# Fitting a nanobody to a bacterial DUF3368 protein

How do you bind a surface where greasy side chains sit among charged ones? This mostly helical site on a bacterial DUF3368 domain-containing protein mixes tryptophan and methionine with arginines and aspartates. Covering the first kind releases water favorably, while covering the second costs energy unless the binder supplies polar partners.

Target sequence: MPDAWIINASPLILFARINRLDLFGQLAPNIHIPATVLEEVSSGAAKDSSAHRAIAWAKAYQCPNIPVPPSVERWDLGPGETQVIARCLAGNFWAVLDDRMARRCISAHNLNMIGSLGVILRAKDRGLIDTAKPWVYKLREAGMYVSEELIQQALAALGEGP

Starting nanobody: QVQLQESGGGLVQAGGSLRLSCAASGSSISDYLVDWDRQAPGKQRELVATILRRGATEYADSVKGRFTISRDNAKNTVYLQMNSLKPEDTAVYYCNALKRVGRGFNAEYWGQGTQVTVSS

All structures and binding changes here were computed, and none was measured. Numbering runs sequentially along each chain, without an antibody scheme. Every swap was made in the binder, on the best design so far, called the parent sequence.

## Contacts across the three binding loops

The first design combined L33F in CDR1 with N106D in CDR3. L33 had rested on target W75 and M101, and N106 had hydrogen-bonded to target D99. Against the parent sequence, predicted binding was worse. No reliable pose emerged, but an aspartate beside D99 could plausibly have repelled it.

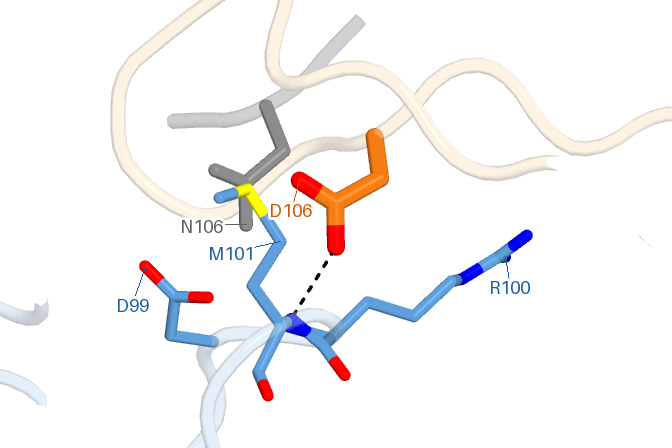
N106D near target D99, R100 and M101, with the old side chain gray, the new one orange and target residues blue. Dashes in these pictures mark polar contacts in a single prediction; the text follows the consensus of the predictions, so the two can differ.

R100L replaced the binder's CDR3 arginine that formed salt bridges with target E81 and D99. Modelled with the target, it seemed a weaker binder. Its placement was uncertain, though leucine has no charge to offer those acids.

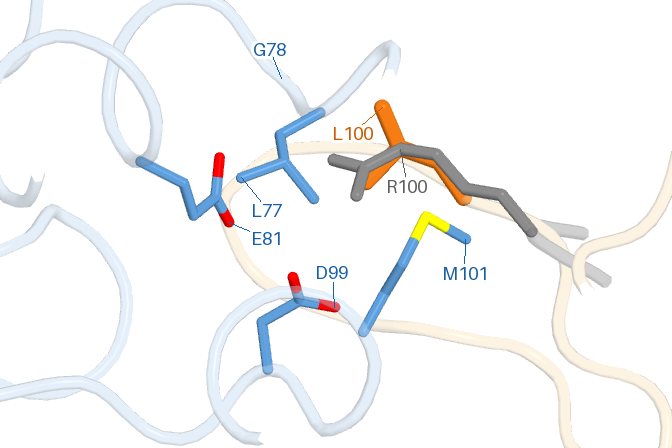
Binder R100L near target E81, D99 and M101.

R53Y, F105Y and E108S came together. In CDR2, R53 had paired with target D76; in CDR3, F105 had touched target Y145 and E108 had bridged to target R100 and R104. The prediction was a looser partner, with no settled geometry. Lost charge pairs were a possible cause.

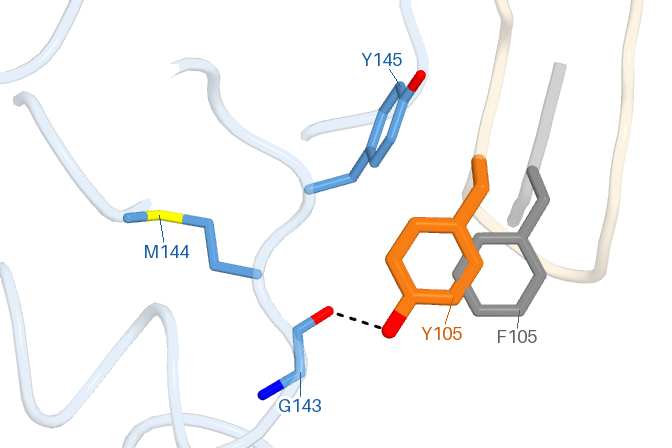
F105Y near target G143, M144 and Y145.

L33W with N106D again changed the leucine on target W75 and M101 and the asparagine bonded to target D99. The model expected binding to fall and could not place the nanobody reliably. Since this design shared N106D with the first, ring size and added charge remained confounded.

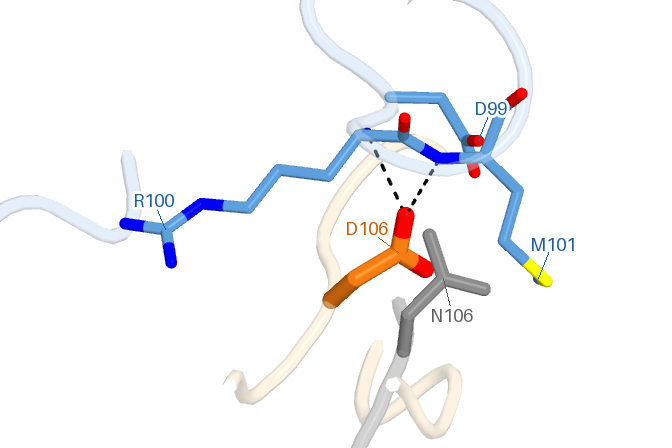
N106D, from the design with L33W, near target D99, R100 and M101.

Next were R54N and A56V in CDR2, with R103P in CDR3. R54 had paired with target E73 and D76, A56 had touched target R74, and R103 had bonded to the backbone of target E40. Computed binding was worse. Without a dependable structure, losing arginines near acids was only a candidate explanation.

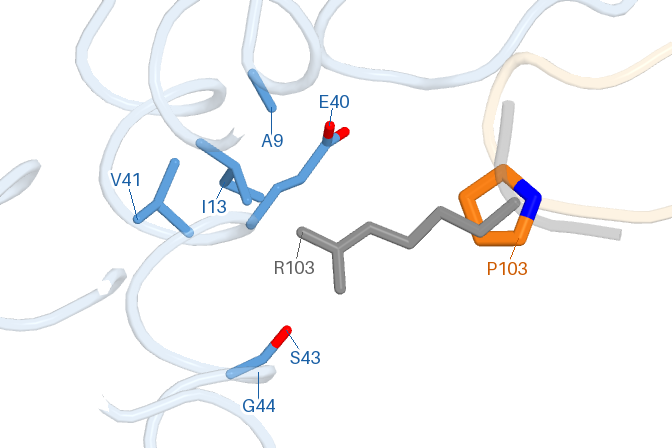
R103P, laid onto the parent's pose, near target E40, V41 and S43.

## CDR2 and the helix carrying target R74 and W75

D35S, L52Y and F105I altered a CDR1 salt bridge to target R104, a CDR2 leucine against target R74 and W75, and the ring on target Y145. The modelled variant appeared to bind more weakly. Its pose was unresolved, so contacts could not apportion the loss.

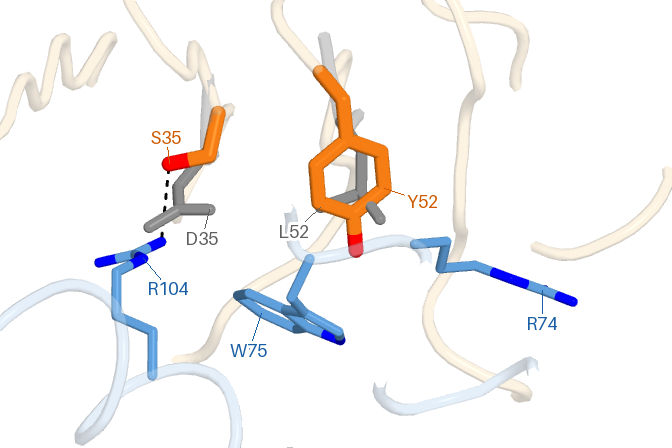
L52Y and D35S near target R74, W75 and R104.

L52Y alone then replaced that same leucine on target R74 and W75. It was predicted to make a far looser partner. No trustworthy pose resulted, but a reasonable inference was that this spot could not accommodate a large, rigid ring.

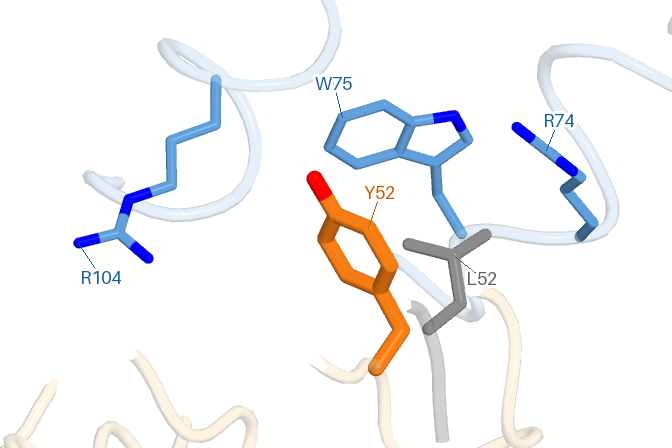
L52Y near target R74, W75 and R104.

A56L and N96Q enlarged the alanine touching target R74 and the CDR3 asparagine hydrogen-bonded to target R104. Binding was expected to drop. Either longer side chain might have crowded its partner, though the complex was too uncertain to tell.

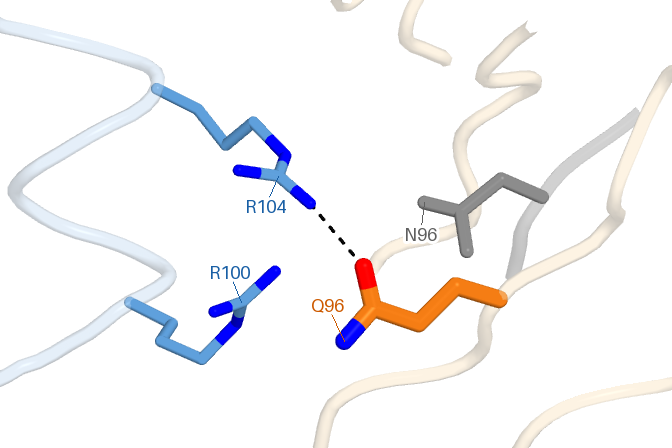
N96Q near target R100 and R104.

E58Y in CDR2 came with G102R in CDR3. E58 had formed a salt bridge with target R74, while G102 had no steady contact. Predicted binding was better, and both swaps entered the parent sequence. Y58 hydrogen-bonded to target W75 and lay against W75 and A108. R102 found no lasting partner, and binder F105 left target Y145. Tyrosine's mix of burial and hydrogen bonding may have outweighed the salt bridge, but neither swap was tested alone.

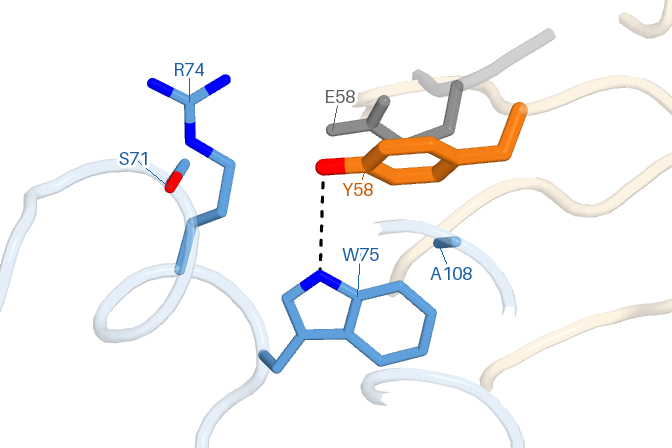
E58Y near target S71, R74, W75 and A108.

## Around target W75, D99 and M101

L33Y changed only the leucine lying on target W75 and M101. In the model it seemed a far weaker binder, with no clear docking position. Every aromatic tried at 33 had now accompanied a loss, suggesting limited room, although only this design isolated the position.

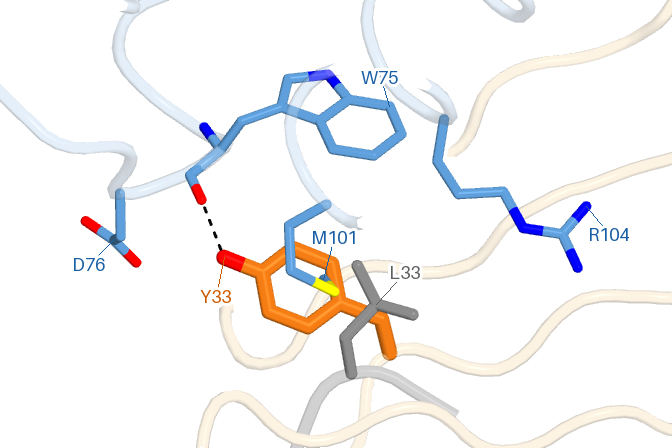
L33Y near target W75, D76, M101 and R104.

L33D, Y58W and L98I replaced that leucine, the tyrosine on target W75 and A108, and a CDR3 leucine on target R100 and M101. The forecast was a much looser partner, and no firm pose was found. A charge against nonpolar side chains was one suspect, and the missing tyrosine hydroxyl another.

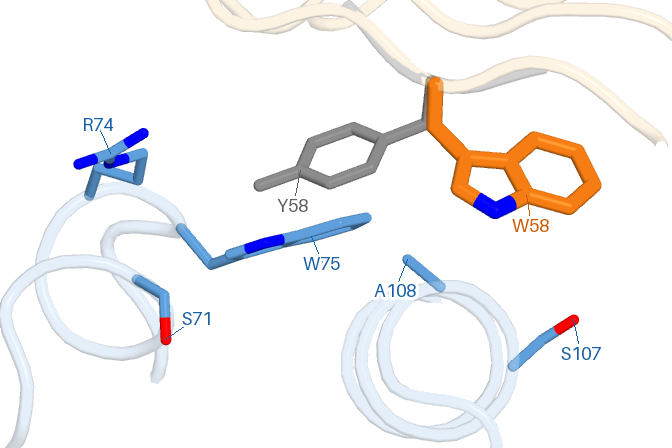
Y58W, laid onto the parent's pose, near target S71, W75 and A108.

L33I and R100E reshaped the contact with target W75 and M101 and reversed the binder charge facing target E81 and D99. The model expected binding to fall sharply. New contacts could not be assigned, but repulsion among acids was plausible, and the loss agreed with the R100L result.

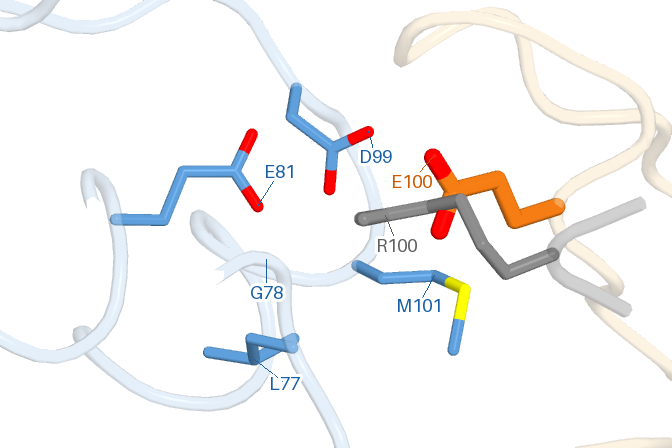
Binder R100E near target E81, D99 and M101.

Y58S, R100H and R103F replaced the ring on target W75 and A108, the arginine bridging target E81 and D99, and an arginine that by then only grazed target E40. Computed binding was far worse, with no convincing pose. Serine probably covered too little surface, and mostly neutral histidine may have substituted poorly for arginine.

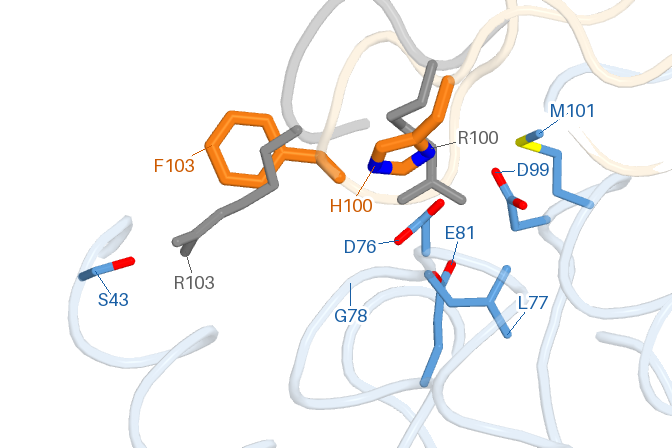
Binder R103F and R100H, laid onto the parent's pose, near target S43, E81 and D99.

I29L in CDR1 accompanied N106Y and A107D in CDR3. Of the old residues, only N106 had a steady contact, its hydrogen bond to target D99. The modelled variant appeared a far stronger binder, and all three swaps were carried forward.

Y106 kept the bond to D99 and also lay against target R100 and M101, while L29 and D107 made no persistent contact. Elsewhere, framework L47 met target S107 and A108, and binder T50 met target W75. Binder L33 lost target M101, D35 stopped packing against target R104, and R53 lost its bridge to target D76. Extra burial around a preserved hydrogen bond probably helped, but the interface had shifted and the credit belonged to the set.

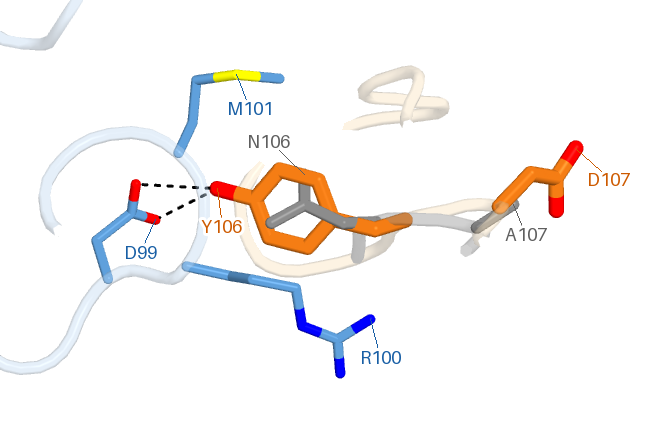
N106Y and A107D near target D99, R100 and M101, with the old binder laid onto the new pose.

Y58R replaced a tyrosine that now hydrogen-bonded to target W75 and the S71 backbone, and rested against target W75, A108 and H109. It was predicted to be a far looser partner. R58 kept A108 and H109 but lost the W75 and S71 contacts, and binder Y59 lost its backbone bond to target N110. Binder R53, A56 and D61 gained contacts with target D76, R74 and N110, respectively. These apparently could not make up for the ring and hydroxyl.

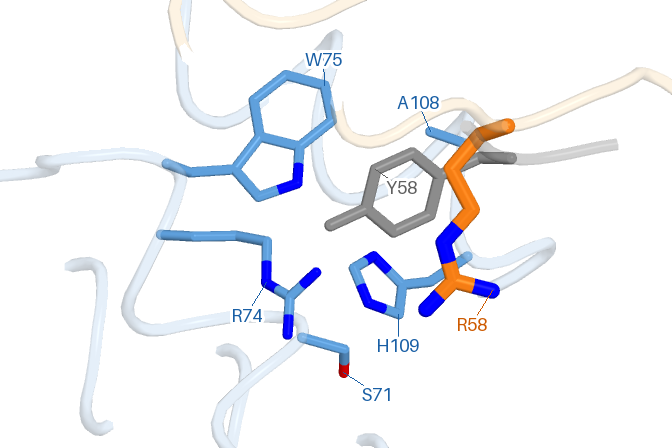
Y58R near target S71, W75, A108 and H109.

## Beside target R104

D35G removed the CDR1 aspartate that still formed a salt bridge with target R104. The model expected binding to rise, and the swap joined the parent sequence. G35 made no steady contact, but framework D37 now paired with R104, and binder L33 packed against target M101 and R104. Binder L98 and E108 lost their contacts with R104. Removing the side chain may have let the arginine settle against a better-placed acid.

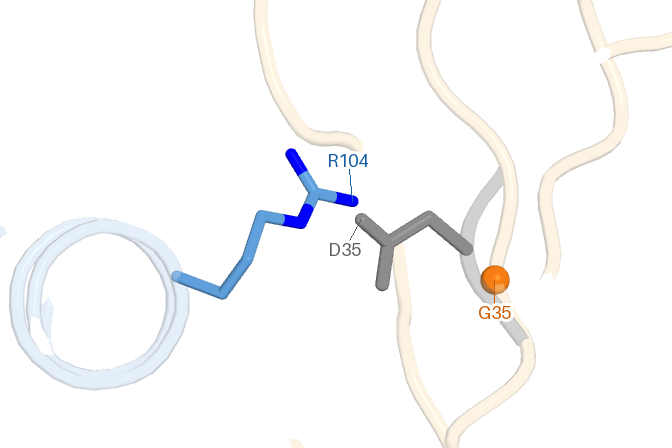
D35G near target R104.

L98I moved the branch point of the leucine lying on target R100 and M101. Predicted binding was about equivalent, so the parent sequence kept leucine. I98 touched the same residues, although binder L33 lost contact with target R104. Either aliphatic shape seemed to serve.

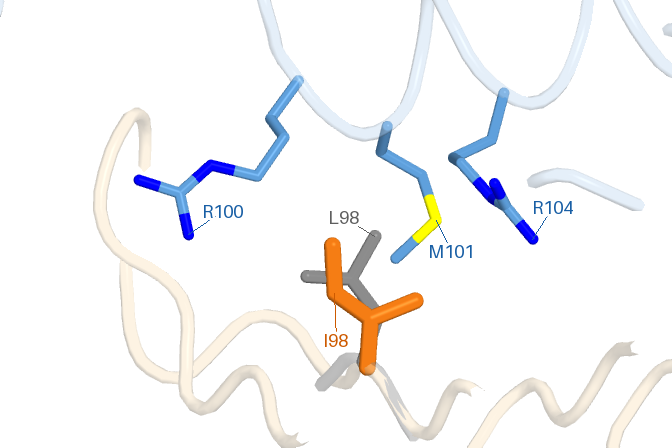
L98I near target R100, M101 and R104.

## The whole interface

The best design carried I29L, D35G, E58Y, G102R, N106Y and A107D. It was predicted to bind far better than the start, and its interface was modelled with confidence.

Final nanobody: QVQLQESGGGLVQAGGSLRLSCAASGSSLSDYLVGWDRQAPGKQRELVATILRRGATYYADSVKGRFTISRDNAKNTVYLQMNSLKPEDTAVYYCNALKRVRRGFYDEYWGQGTQVTVSS

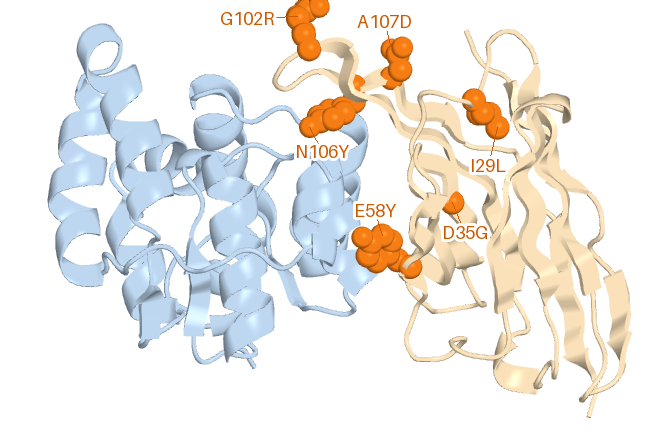
The final complex, with the target pale blue, the binder pale orange and side chains that differ from the start as orange spheres.

The predictions favored tyrosines that both packed and hydrogen-bonded: binder Y58 against target S71, W75, A108 and H109, and Y106 against target D99, R100 and M101. They favored aliphatic side chains nearby, with leucine at binder 33 and 52 on target W75, and leucine or isoleucine at 98. Binder L47 and T50 extended that packing. Among polar contacts, binder D37 and N96 held target R104, with glycine preferred to aspartate at 35. Binder E108 paired with target R100, and Y59 and D61 bonded to target N110.

The clearest things the predictions disfavored were tyrosine at binder 33 or 52 and arginine at 58. Aspartate at 106 was suspect but never isolated. Replacing binder R100 always accompanied a predicted loss, although it was absent from the final contacts. Overall, the model preferred snug nonpolar cover with well-placed polar partners, even at the price of an existing salt bridge.